Scientist: The target is an Actinomycetes YwqK family antitoxin: MAEEYFKDGTVSGVGEYLDGERHGPWTFYFKNGSVKARGSYDSGQLDGEWIWHREAGGLLQQGAFVDGLQHGRWQRWHDTGNRLDDGFFERGKKSGEWVTYDKAGVEAKRKVYR

The starting nanobody is: QLQLVETGGGLVKPGGSLRLSCVVSGFEVFDYGMAWVRQAPGKELEWVSSIYGFEGKIYYEDSVKGRFTISTDNAKNTLYLQMSSLKPEDTAVYYCARLGLGDGGRVYWGQGTQVTVSS

How does it sit?

Colleague: Every structure and effect here is computed rather than measured, with outcomes resting on a model's assessment of the interface. Numbering runs sequentially along each chain. In the binder's CDR1, E28 pairs with target K94 and hydrogen-bonds to target Y113, D31 forms salt bridges with target R76 and K94, and Y32 hydrogen-bonds to target Q70. In CDR2, F54 lies against target L60, Q61, R76 and L84, while E55 touches target L60. In CDR3, L101 rests on target F65 and Q70, and D103 engages target R22 and Y41.

Scientist: Any binding penalty from the binder substitutions E55→L and L101→F?

Colleague: Yes, a large predicted penalty. The original residues touch target L60, F65 and Q70, but this candidate has no reliable placement, so contacts cannot explain the loss.

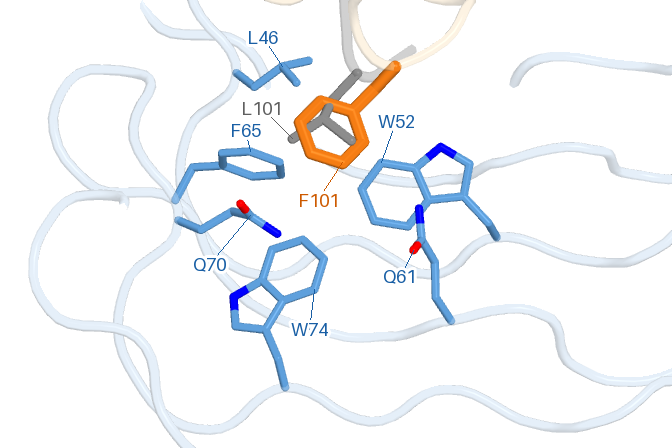
L101→F near target F65 and Q70, with the old side chain gray, the new orange and target residues blue. In every panel, a dashed line is a polar contact in that particular model; only those that persist from model to model count as bonds in the text.

Scientist: Is binding impaired by E28→M with F30→Q?

Colleague: Yes, severely in the prediction, and the pose is uncertain. Methionine cannot keep the salt bridge to target K94, which may matter, though glutamine also replaces a ring that grazes target R76 and L84.

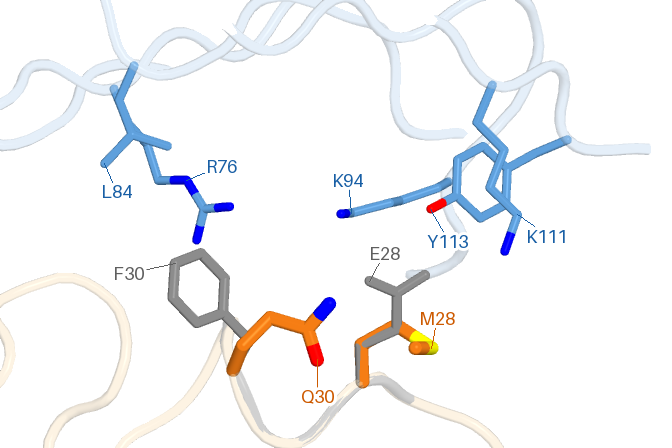
E28→M and F30→Q overlaid on the earlier pose, near target R76, K94 and Y113.

Scientist: Is this binder improved by F54→Q with E55→Q?

Colleague: It appears not; predicted binding worsens greatly. No dependable complex emerges. Glutamine may cover target L60 and L84 less well than the hydrophobic ring does.

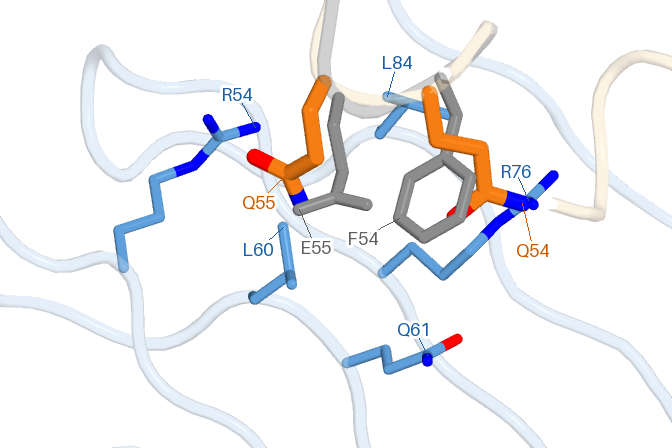
F54→Q and E55→Q overlaid on the earlier pose, near target L60 and L84.

Scientist: Does the F54→Q, D103→W candidate lose affinity?

Colleague: Yes, much of its predicted affinity. It gives up both the ring against target L60 and the charge paired with target R22, and its position is unresolved.

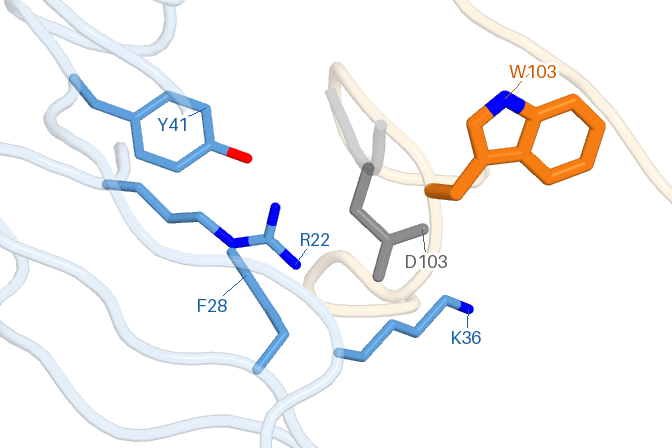
D103→W near target R22, F28 and Y41.

Scientist: Will G102→A let the binder engage more strongly?

Colleague: Yes, more strongly in the model. Glycine only brushes target W52, whereas alanine nestles against target L46 and W50, and binder L101 gains a backbone hydrogen bond to target W52. The added methyl probably fills a small hydrophobic space. This becomes the baseline.

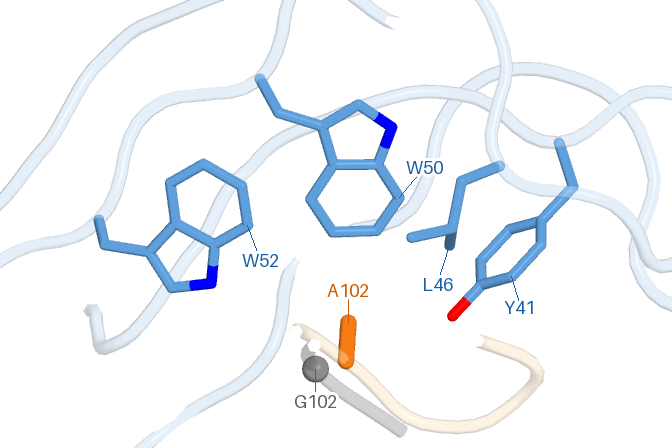
G102→A near target L46, W50 and W52.

Scientist: Does the E55→R, D103→P candidate bind more tightly than that baseline?

Colleague: No; predicted binding is far weaker, with no trustworthy pose. Arginine reverses a charge beside target L60 and proline removes the salt bridge to target R22, but their effects cannot be separated.

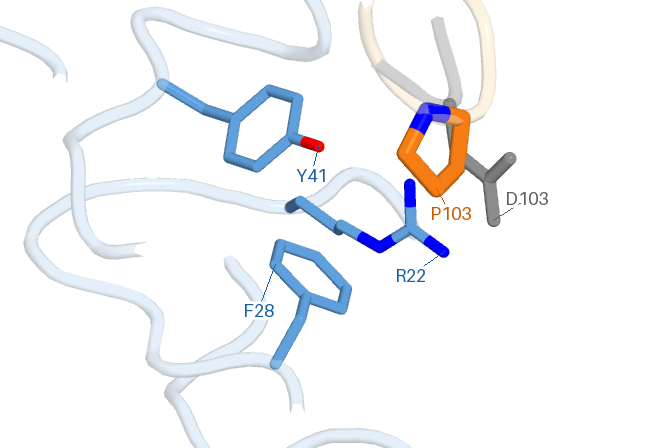
D103→P overlaid on the earlier pose, near target R22, F28 and Y41.

Scientist: Any penalty from F54→E with D103→Q?

Colleague: Yes, a heavy computed penalty. Glutamate pairs with target R54 and still touches target L84, but leaves target L60, Q61 and R76. Glutamine reaches target F28 while giving up the salt bridge to target R22. The new contacts apparently cannot repay those losses.

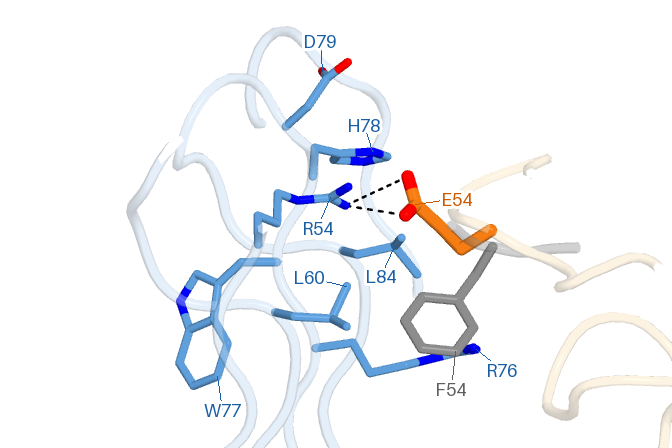
F54→E near target R54, L60 and L84.

Scientist: Is binding impaired by F54→Y with Y108→W?

Colleague: Yes, modelled binding is impaired. Tyrosine keeps target L60 and R76 but loses target Q61 and L84, perhaps because its hydroxyl fits poorly. Tryptophan also loses a glancing contact with target L69.

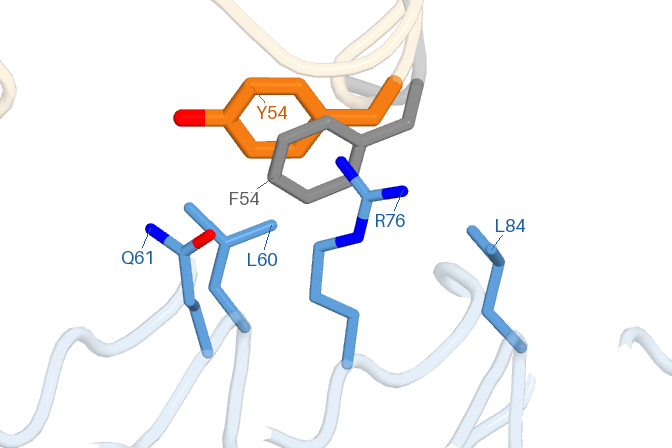
F54→Y near target L60, Q61, R76 and L84.

Scientist: Is the binder improved by Y32→T?

Colleague: It appears not; predicted binding worsens sharply. Threonine seems too short to keep the hydrogen bond and packing with target Q70. Its neighbours suffer too: binder E28 loses a salt bridge to target K111, and binder D31 its packing against target R76.

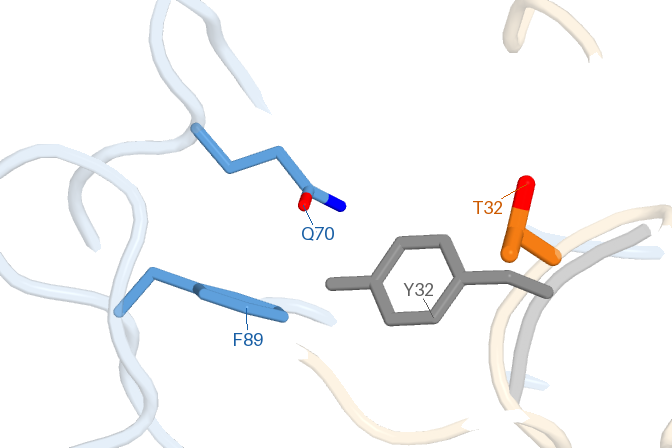
Y32→T near target Q70 and F89.

Scientist: Does the F54→Q, G104→W candidate lose affinity?

Colleague: Yes, a large loss is predicted, and no pose is convincing. Glutamine removes the ring beside target L60, while tryptophan might crowd the spot where glycine skims target R22 and G44.

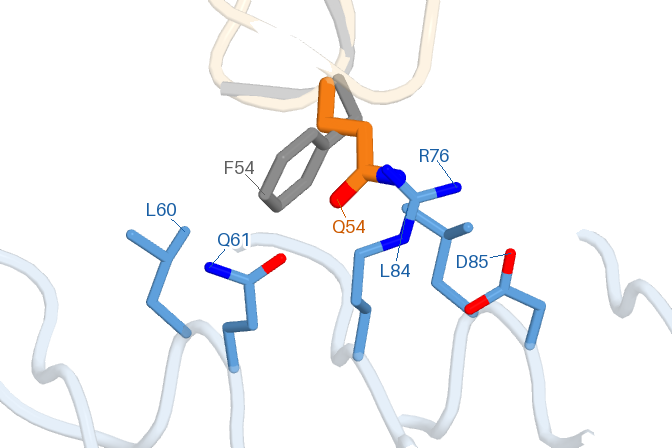
F54→Q overlaid on the earlier pose, near target L60, R76 and L84.

Scientist: Will E28→D with Y32→L strengthen engagement?

Colleague: No, it is expected to be far weaker. The placement is uncertain, but the shorter aspartate may struggle to reach target K94 and K111, and leucine's side chain cannot hydrogen-bond to target Q70.

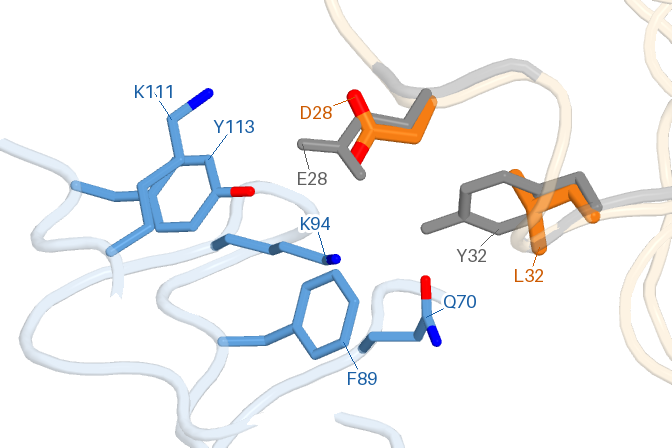
E28→D and Y32→L overlaid on the earlier pose, near target Q70, K94 and K111.

Scientist: Does the F54→I candidate bind more tightly than the baseline?

Colleague: No, predicted binding is essentially unchanged. Isoleucine keeps target L60, R76 and L84, drops target Q61 and adds a backbone hydrogen bond to target R54. Elsewhere, contacts form with target K93 and L84, while the bridge to target K111 goes. An aromatic ring seems unnecessary here, though the baseline keeps phenylalanine.

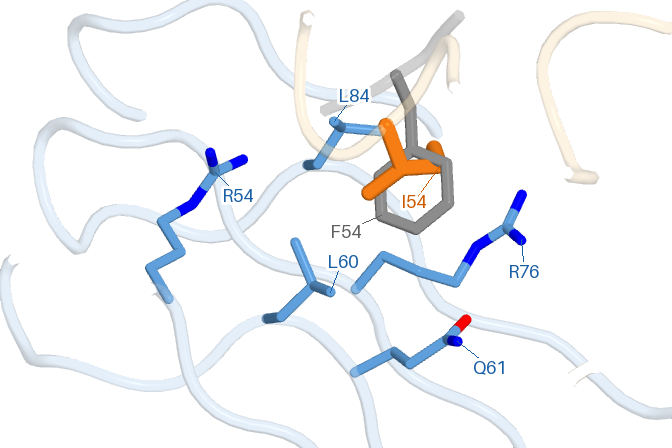
F54→I near target R54, L60, R76 and L84.

Scientist: Any penalty from E55→V with D103→Y?

Colleague: Yes, a large one in the model. Valine still touches target L60. Tyrosine trades the salt bridge to target R22 for packing against target F28, K36, A37 and W50, while binder F54 loses target L84. Touching more residues need not mean fitting better.

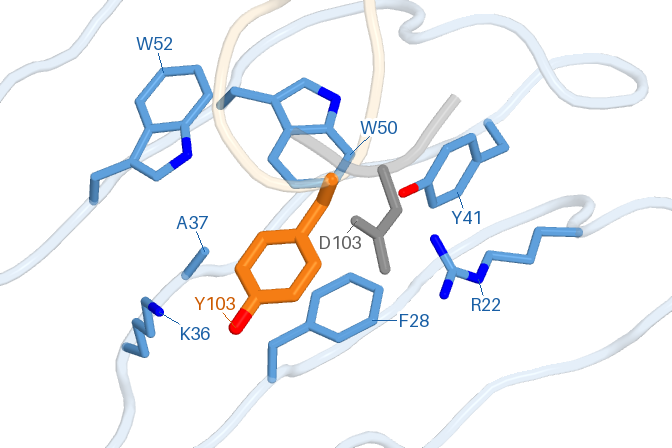
D103→Y near target R22, F28, K36 and W50.

Scientist: Is binding impaired by F54→E with G104→S?

Colleague: Yes, badly, according to the prediction, which settles on no clear arrangement. A charge may suit target L60 and L84 poorly, and serine may restrict the loop near target R22 and G44.

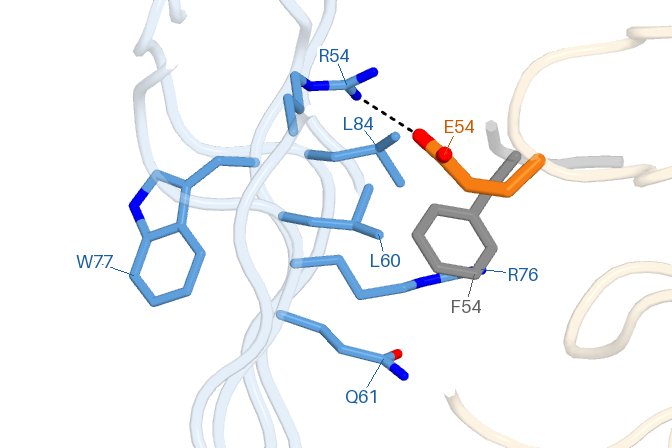
F54→E near target L60, R76 and L84.

Scientist: Is the binder improved by F54→L with R106→Y?

Colleague: It appears so; predicted binding improves. Leucine keeps a hydrophobic surface against target L60, Q61 and R76 and adds a backbone hydrogen bond to target R54. Tyrosine makes no lasting contact where arginine grazes target Q45, D67 and L69. Among other shifts, binder A102 swaps target L46 for target F28. Neither substitution earns sole credit, and both enter the baseline.

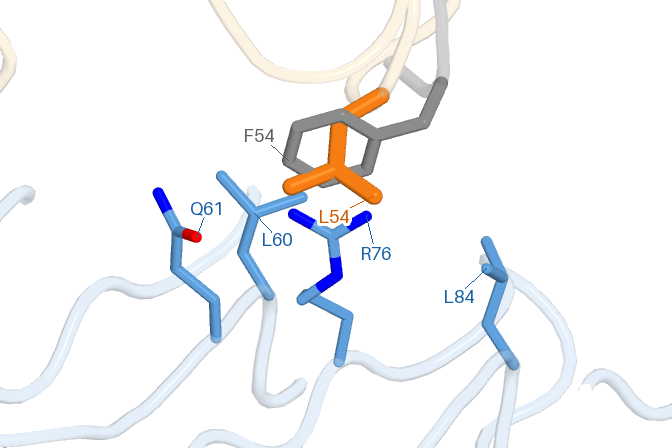
F54→L near target L60, Q61 and R76.

Scientist: Does the Y32→F, L101→D candidate lose affinity?

Colleague: Yes, predicted affinity falls. Phenylalanine lacks the hydroxyl and only brushes target Q70. Aspartate keeps target F65 and the backbone bond to target W52, but loses packing against target W52 and Q70. Either could be responsible.

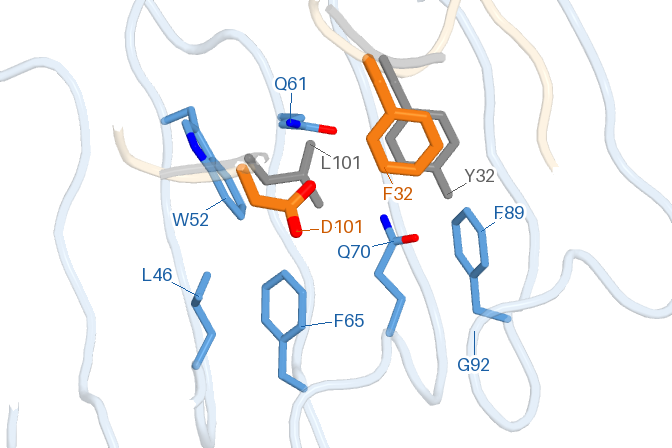
L101→D and Y32→F near target W52, F65 and Q70.

Scientist: Will Y32→R with L54→D let it engage more strongly?

Colleague: No, far less strongly in the model, with no credible pose. Charged residues replace the ring against target Q70 and the leucine against target L60, plausibly disrupting both patches.

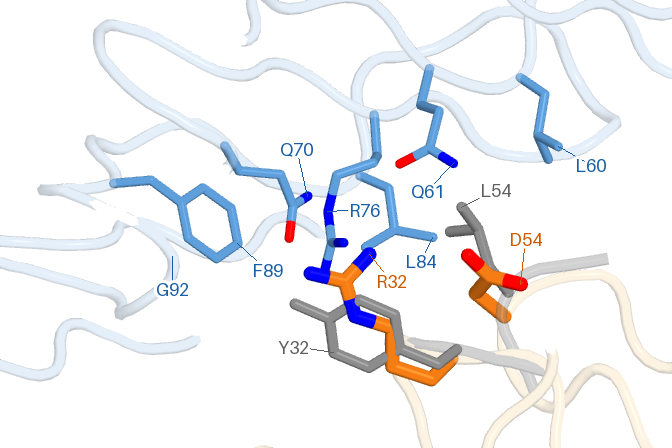
L54→D and Y32→R overlaid on the earlier pose, near target L60, Q70 and R76.

Scientist: Does the E28→V, L101→Y candidate bind more tightly than the baseline?

Colleague: No; computed binding is much weaker. Valine loses target K94, K111 and Y113, and binder D31 also loses its bridge to target K94. Tyrosine gains packing with target L46 and a hydrogen bond to target Q70, but binder Y32 stops resting against that glutamine. The CDR1 losses may dominate.

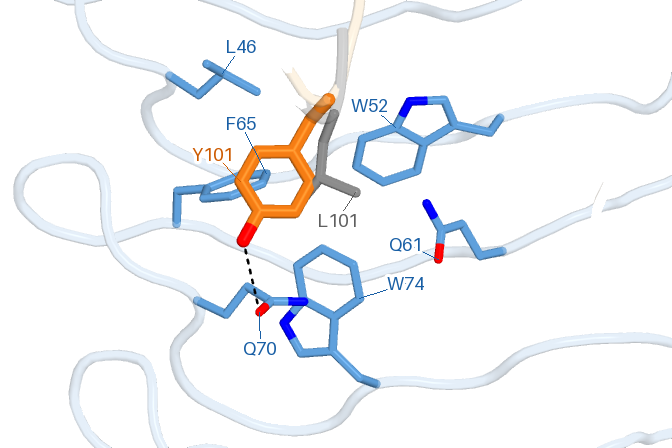
L101→Y near target L46, F65 and Q70.

Scientist: Any penalty from D103→P with Y106→R?

Colleague: None; it's a predicted bonus, and both are kept. Proline gives up the salt bridge to target R22, but makes backbone hydrogen bonds to target R22 and Y41 and sits against target F28. The restored arginine hydrogen-bonds to the backbone of target D67 and leans on target L69, while binder K57 pairs with target E55. Proline's earlier poor showing may therefore reflect its partner, E55→R, although the baseline differs too.

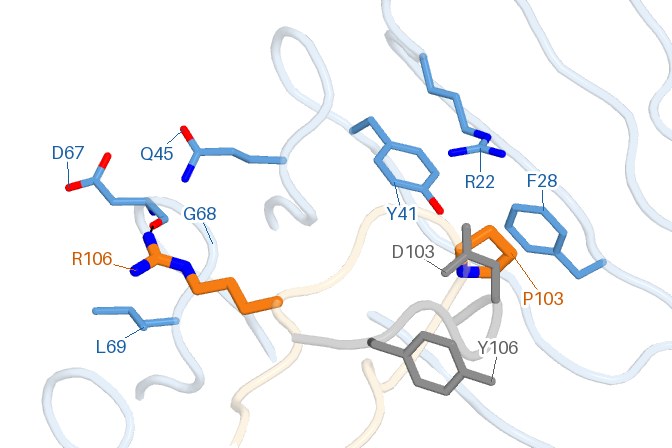
D103→P and Y106→R near target R22, F28, Y41, D67 and L69.

Scientist: Which design is best overall?

Colleague: That candidate, which carries F54→L, G102→A and D103→P. It has a confidently modelled interface and is predicted to bind far better than the start: QLQLVETGGGLVKPGGSLRLSCVVSGFEVFDYGMAWVRQAPGKELEWVSSIYGLEGKIYYEDSVKGRFTISTDNAKNTLYLQMSSLKPEDTAVYYCARLGLAPGGRVYWGQGTQVTVSS

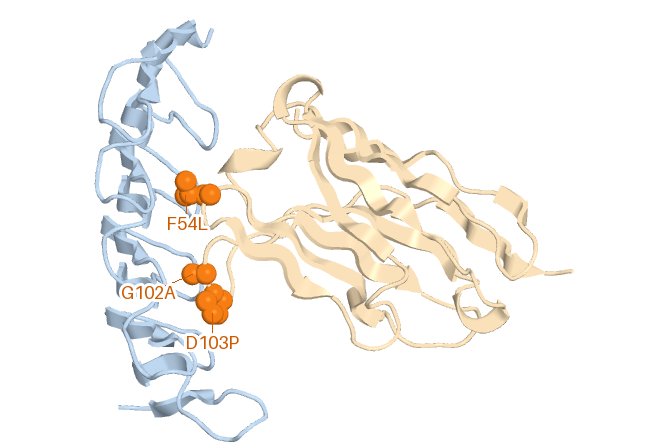
The final complex, with the target pale blue, the binder pale orange and side chains differing from the start as orange spheres.

Scientist: So what does this target want from a binder?

Colleague: In CDR1, the predictions favor acidic E28 and D31 facing the target's basic patch around K94 and R76, and Y32 against target Q70. In CDR2, they favor leucine, isoleucine or phenylalanine at 54, covering target L60. In CDR3, they favor L101 against target F65, a small alanine at 102 against target L46 and W50, and proline at 103 together with R106.

They argue against trimming binder Y32, putting polar or charged residues at 54, or placing large aromatics at 103. Every candidate altering binder E28, E55, L101 or G104 also fares worse, though always with a second substitution. The firmest lessons come from single substitutions: keep tyrosine at 32, use alanine at 102, and expect isoleucine to serve about as well as phenylalanine at 54.